A cysteine sits among helices rich in glutamate at this site on a bacterial NifU N-terminal domain-containing protein, of the NIF system for FeS cluster assembly. The binder is a 115-residue nanobody. Every structure and binding outcome here is computed, and none is measured.

Target sequence: MVSRVKEDPLHREILEEHARNPKFDKQLATPTHEGTFQSSKTGNTCSIELRVEDSIIKELALRVQGSALAIAVASILSSELIDLTLENAENIRQQINNHLEGEGSANLPGELCVYESLKRFPERHDCALLAWRAMGVALAN

Starting nanobody: QVQLQESGGGLVQPGGSLRLSCAASGSISDYYLMGWYRQPPGKQREWVATITRRGYTRYADSVKGRFAISRDNAKNTVYLQMNDLKPEDTAVYYCNARLPGEKSWGQGTQVTVSS

This is the structural model for those sequences.
């Protein structure tokens, strides 16, 4: 790790817990959307299934092969996105992207606050966005 | 599954203080996040403060500098010290405990700030 930029200890503790004990749902019985994204930069992969009803995310199942960060973020998404509308989820995704690219600050809900400190670690952005990209693939289908 | 019960709410004048308690039915030392949320009248529930297992804290901008969250693992209790209370702090306050994929909520305690 590059020691020039200090990690936020609260965000680090959240990420460490999810990396150690990730919570992914079982394969969904009745998914409405599925997709897989593989990063050409790292080779990391994320597969996702969603059950969306009336534009609300009712169930979400993720499978990640990749870094501890990619696993931790996917675990956070598995719980934070449930019961959100697709529009709300997309607004959150845009806030994250804008923040990571240096635009403004975002008041990110719940444990998604870990993204607030990732701006200083551009090398981690590919892993941090992996599950979001997989969701984009699934929803485009 | 931990059961959470909040107490310490009530009616207070602006500028006053209250201390909320959240008693857990079991050990809180296993929960990596404990926190407080509030639901003002007619509004959605909003985040107030978070404390990690190791004691790192985070506060909403609206309460930073006025509220302090703490935890006492020996008593299985989380506290919210609320100082310099304002009418906009009026809400039902909820305690929350988290493990990955698991969220436990209390029943809530009413805080009313009014002259």
């Amino acid at each position: 790790m590059v020691s020039r930029v200090k990690e936020d200890p609260l965000h680090r503790e959240i990420l460490e817990e999810h990396a150690r004990n990730p919570k992914f749902d079982k394969q969904l019985a009745t998914p409405t959307h599925e997709g897989t994204f593989q990063s050409s930069k790292t080779g990391n992969t994320c597969s996702i299934e969603l059950r969306v009803e009336d534009s609300i995310i009712k169930e979400l199942a993720l499978r990640v092969q990749g870094s501890a960060l990619a696993i931790a973020v996917a675990s956070i998404l598995s719980s934070e996105l449930i019961d959100l509308t697709l529009e709300n989820a997309e607004n959150i995704r845009q806030q994250i992207n804008n923040h990571l690219e240096g635009e403004g600050s975002a008041n990110l809900p719940g444990e998604l606050c870990v993204y607030e400190s990732l701006k200083r670690f551009p090398e981690r952005h590919d892993c941090a966005l992996l599950a979001w990209r997989a969701m984009g693939v699934a929803l485009a289908n | 599954q931990v059961q959470l019960q909040e107490s310490g709410g009530g009616l207070v004048q602006p500028g006053g203080s209250l201390r909320l308690s959240c008693a857990a039915s079991g050990s809180i030392s296993d929960y990596y996040l404990m926190g407080w949320y509030r639901q003002p009248p007619g509004k959605q529930r909003e985040w107030v403060a978070t404390i990690t297992r190791r004691g790192y804290t985070r506060y909403a901008d609206s309460v930073k500098g006025r509220f302090a969250i703490s935890r006492d693992n020996a008593k299985n209790t989380v506290y919210l010290q609320m100082n310099d209370l304002k009418p906009e702090d009026t809400a039902v306050y909820y305690c929350n405990a988290r493990l990955p994929g698991e969220k436990s909520w209390g029943q809530g305690t009413q805080v009313t700030v009014s002259s």

Numbering runs sequentially along each chain, without an antibody scheme. At the start, the binder's CDR1 and CDR2 lie along the target helix spanning P9 to H18, while its arginines form salt bridges with target E16, E17, E80, E111 and E116. Each variant is built on the parent, the best design so far, and compared with it.

Y32L is predicted to destabilize the complex. In CDR1, the tyrosine packs on target I14, E17, H18 and E111 and hydrogen-bonds to the last two. Leucine reaches only E13 and I14. The pose also shifts, pulling binder L33 off target I14 and binder T52 off target E13, so the cost may lie as much in the altered docking as in the missing hydroxyl. The parent stays.

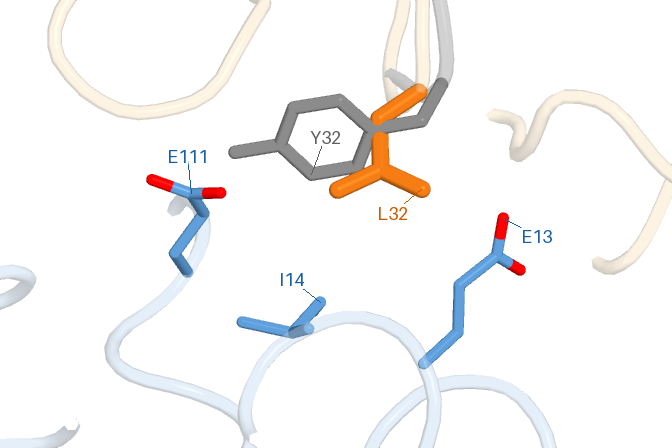
Y32L near target E13, I14 and E111, with the old binder laid onto the new pose, the old side chain gray, the new one orange and target residues blue. Here and below, any dashes link polar atoms that lie close in one sampled model; a bond that most other predictions lack is treated as absent in the text.

With T52R+R98K, the binder is expected to bind far less readily. T52 in CDR2 fits against target L10 and hydrogen-bonds to E13, while R98 in CDR3 bridges target E80 and E111. No reliable pose emerges. Arginine may be too long for the threonine's space, but the two mutations cannot be separated, and both are dropped.

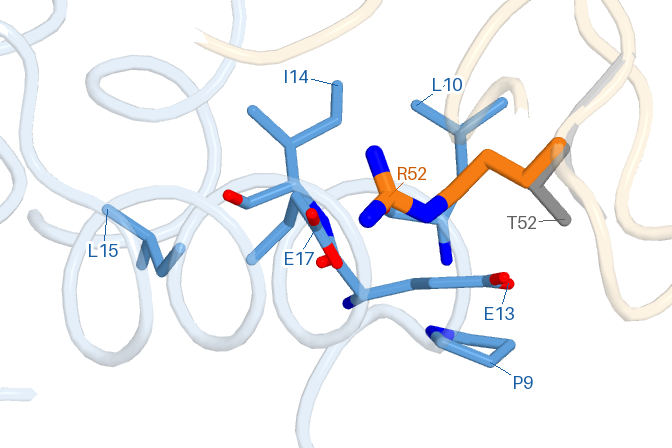
T52R laid onto the earlier pose, among target L10, E13, I14 and E17.

The L99K+P100A variant's modelled engagement with the target fades. Both positions are in CDR3, and 99 makes no lasting contact as either residue. The proline rests on target E17, H18 and N21, whereas alanine keeps only E17. The pose shifts and binder Y32 loses target E17 and H18. The proline ring may help seat the loop, though L99K could also contribute. Neither is kept.

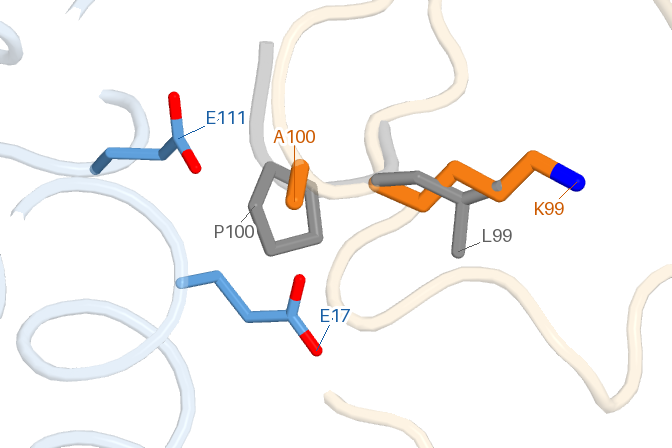
L99K+P100A with target E17 and E111, the old binder laid onto the new pose.

Next comes T57I, which leaves predicted binding about the same. This CDR2 position only grazes target L10 before and after, so the extra hydrocarbon finds little to cover. Elsewhere, binder K103 meets target S79 and binder R54 loses its salt bridge to target E16. The parent stays.

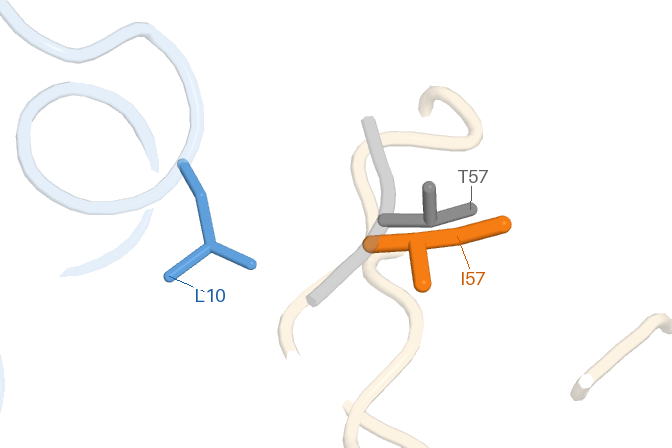
T57I beside target L10.

L33I is predicted to be a major setback. The CDR1 leucine packs on both target I14 and E111, while isoleucine holds only I14. Binder R58 also trades target E116 for D8. Since the two side chains are isomers, shape is the likely cause: branching close to the backbone may not suit this gap. Leucine is retained.

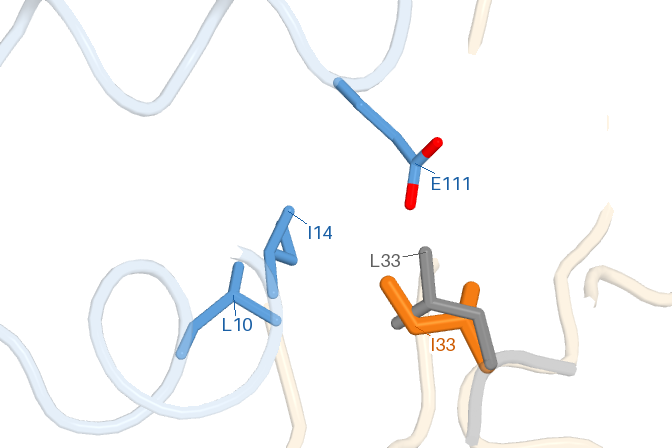
L33I among target L10, I14 and E111.

For R53G+P100S, the predicted outcome is a large loss of affinity. R53 in CDR2 makes a backbone hydrogen bond to target E13 and a salt bridge to E17, though it lies near the like charge of target R20. P100 covers target E17, H18 and N21. The variant has no dependable pose. Removing a charge pair while loosening two loops could explain this, with the share of each unknown. Both are discarded.

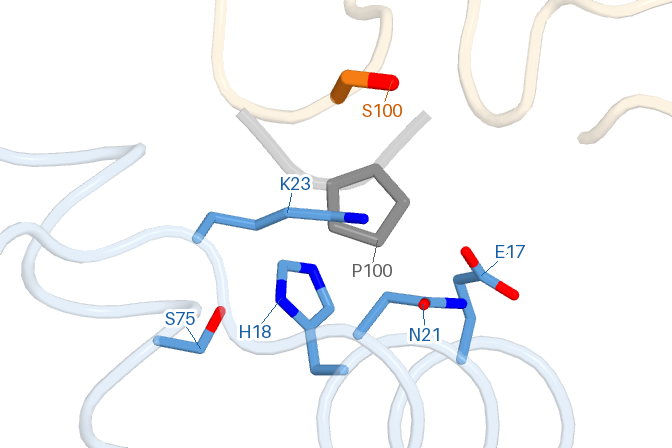
P100S near target E17, H18, N21 and K23.

T57F leaves the computed stability of the complex essentially unchanged. Like threonine and isoleucine, the aromatic ring only brushes target L10, suggesting that this CDR2 side chain lies at the margin of the interface. It is not carried forward.

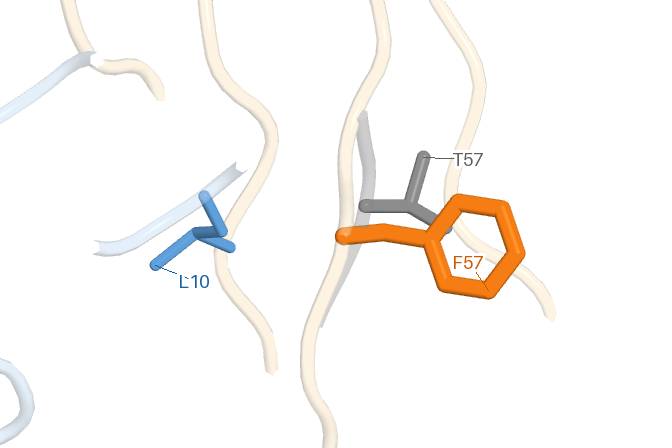
T57F beside target L10.

Carrying Y32L+R58N, the binder is predicted to bind much less readily. The pair removes the tyrosine's hydrogen bonds to target H18 and E111, along with a CDR2 arginine that lies on target C113 and pairs with E116. No convincing pose is found. The result is worse than Y32L alone on this parent, which suggests that short, neutral asparagine cannot stand in for R58. The parent stays.

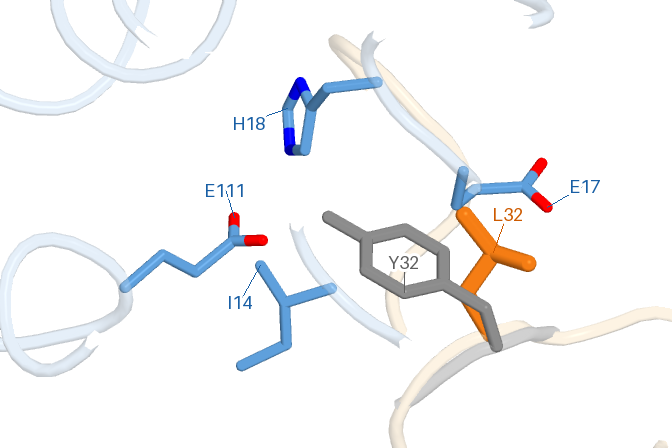
Y32L laid onto the earlier pose, with target I14, E17, H18 and E111.

The S29T+T50V variant's predicted engagement with the target strengthens. Position 29 in CDR1 has no steady contact either way, and position 50 in CDR2 just skims target L10 as threonine or valine. Binder Y32 even loses its packing on target I14. The contacts do not explain the gain, and neither mutation can be credited alone. This variant becomes the parent.

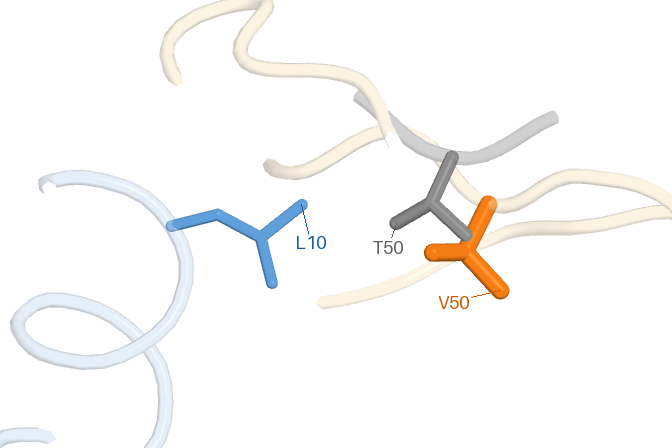
T50V beside target L10.

R53Q+G101A is examined next, and it diminishes modelled binding. At 53 in CDR2, the salt bridge to target E17 and the backbone hydrogen bond to E13 give way to a faint touch on E13. At 101 in CDR3, glycine grazes target K23 and S79, and alanine only K23. Losing a positive charge beside an acidic helix is the more plausible cause, though it is not isolated. Both are dropped.

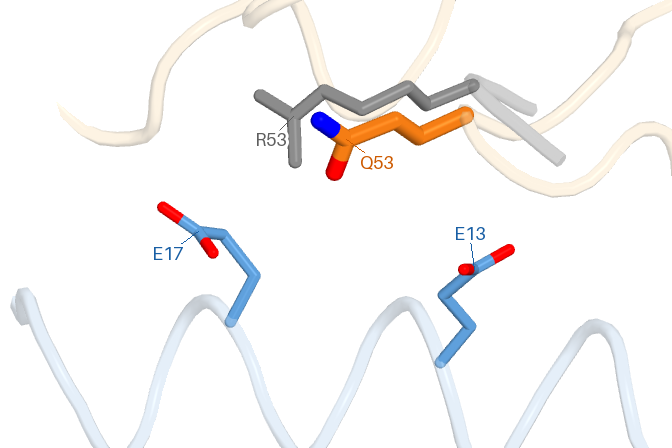
R53Q facing target E13 and E17.

Y32R is likely a severe setback for predicted binding. In this parent the CDR1 tyrosine packs on target E17, H18 and E111, hydrogen-bonding to the latter two. Arginine yields no credible pose despite the nearby glutamates. A charged group may be hard to accommodate so close to target I14 and H18. The parent stays.

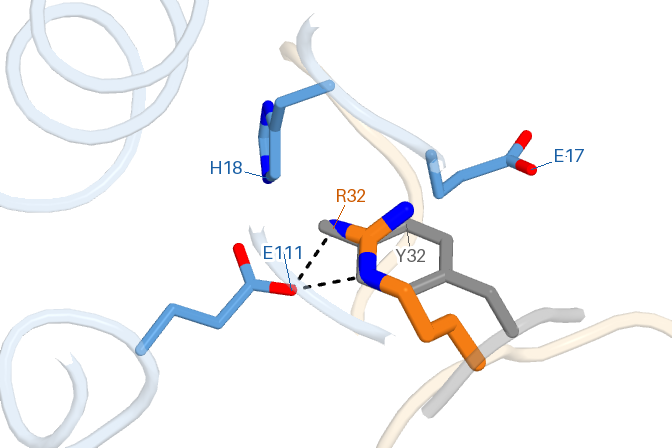
Y32R near target E17, H18 and E111.

L33T+T52F gives a steep predicted loss of affinity. It shortens the CDR1 leucine that spans target I14 and E111, and puts a bulky ring where the CDR2 threonine meets target L10 and hydrogen-bonds to E13. No pose can be trusted. Either mutation could be responsible, since one repeats isoleucine's early branching and the other removes a hydroxyl. Neither is kept.

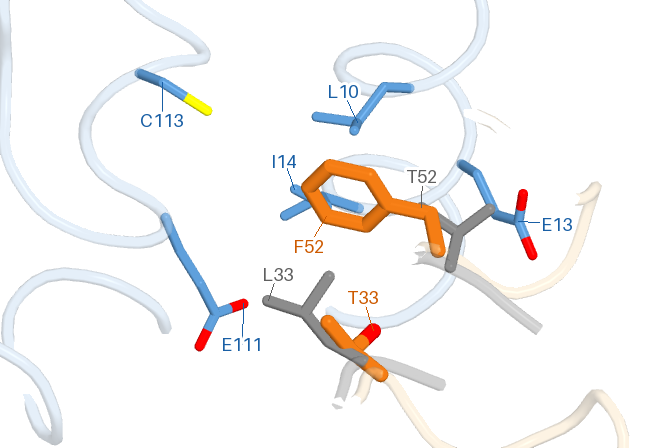
L33T+T52F laid onto the earlier pose, among target L10, E13, I14 and E111.

L33W+R58N is expected to destabilize the complex greatly. Tryptophan may overfill the CDR1 leucine's place against target I14 and E111. Asparagine replaces the CDR2 arginine that now packs on target L10 and C113 and bridges to E116. The model settles on no reliable pose, so the blame cannot be divided. The parent stays.

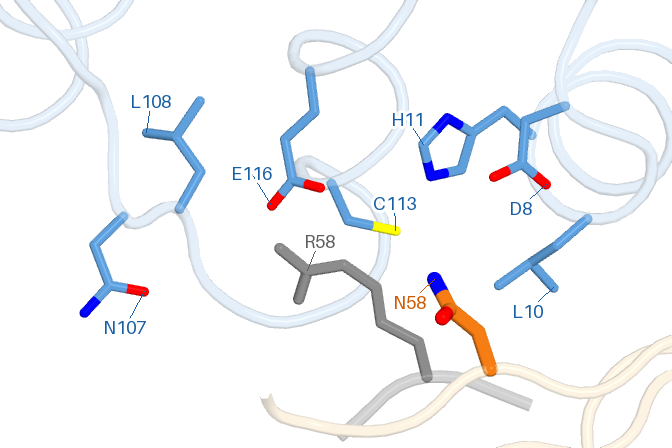
R58N near target L10, C113 and E116.

With R98S, the binder is predicted to bind about as before. The CDR3 arginine's salt bridges to target E80 and E111 disappear, and serine scarcely reaches E111. Binder K103 forms a new salt bridge with target E111, which may compensate. The parent keeps R98.

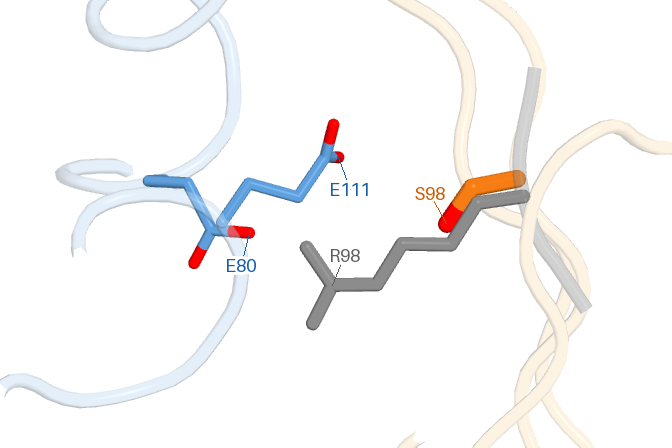
R98S with target E80 and E111.

Y32L returns, now on the S29T+T50V parent, and predicted engagement with the target strengthens. The CDR1 leucine gives up the hydrogen bonds to target H18 and E111 and packs along E13, I14 and E17. Binder P100 moves from target N21 to K23. Unlike in the first attempt, the pose holds and binder L33 and T52 keep their contacts. Leucine also restores the packing on target I14 that this parent's tyrosine lacks, so its value seems to depend on the background. This variant becomes the parent.

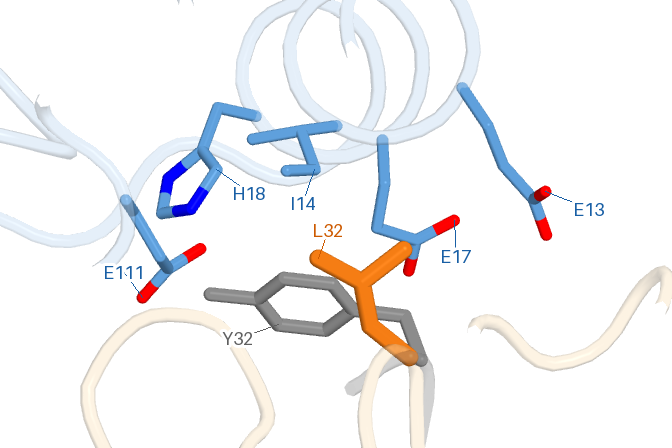
Y32L among target E13, I14, E17, H18 and E111.

Here L32I is examined, and it reduces computed binding. Isoleucine touches the same target E13, I14 and E17, but binder L33 and R98 both lose target E111, while binder W47 picks up target N107. The different branching may nudge CDR1 enough to disturb its neighbours. Leucine stays.

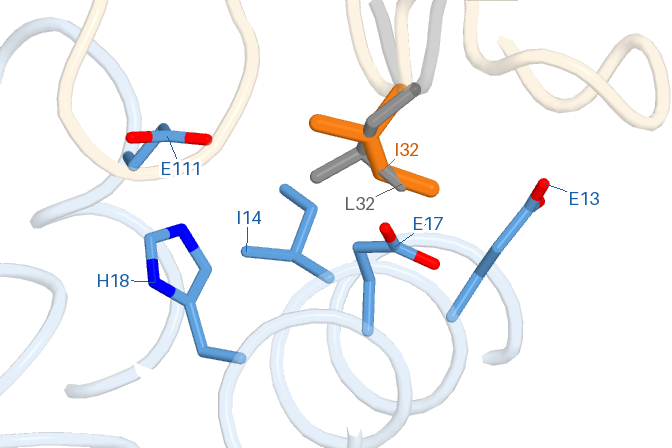
L32I among target E13, I14, E17, H18 and E111.

L33D is predicted to be a setback. The CDR1 leucine's packing on target I14 and E111 is lost. In a different pose, aspartate lies against target P109 and G110 and hydrogen-bonds to the G110 backbone. A carboxylate probably fits poorly between a hydrophobic side chain and a glutamate. The parent stays.

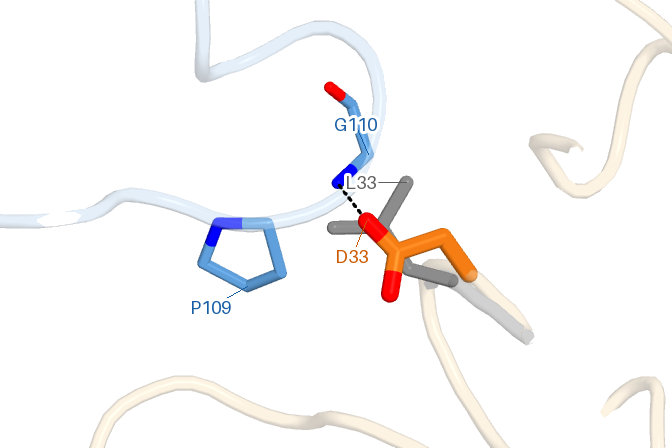
L33D with target P109 and G110, the old binder laid onto the new pose.

The best design carries S29T+Y32L+T50V. It is predicted to bind far better than the starting nanobody, with a confidently modelled interface.

Final nanobody: QVQLQESGGGLVQPGGSLRLSCAASGSITDYLLMGWYRQPPGKQREWVAVITRRGYTRYADSVKGRFAISRDNAKNTVYLQMNDLKPEDTAVYYCNARLPGEKSWGQGTQVTVSS

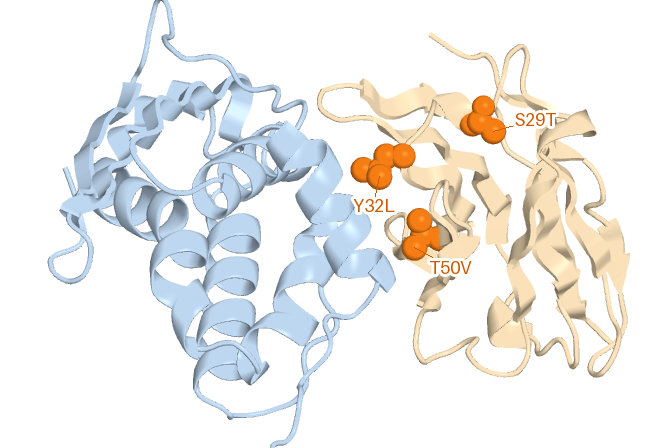
The final complex, with the target pale blue, the binder pale orange and the side chains that differ from the start as orange spheres.

For this target, the predictions favor closely fitted hydrophobic side chains around its I14, with positive charges facing the surrounding glutamates. Binder position 33 prefers leucine over every replacement tried. Position 32 also favors leucine, but only in the S29T+T50V background. In CDR2, the favored arrangement has a small hydroxyl-bearing residue at 52 for target L10 and E13, and arginines at 53 and 58 for target E17 and E116. Proline at 100 covers target E17 and H18. Evidence for these four positions comes from paired mutations and is less certain. Binder R54 on target E16 and binder Y56 on target P9 and L10 complete the interface but are untested.

Position 57 tolerates larger hydrophobic residues and 98 tolerates serine, with no predicted gain. The models argue against isoleucine or a charge at 32 or 33 and, more tentatively, against bulk at 33 or 52 or removing the CDR2 arginines.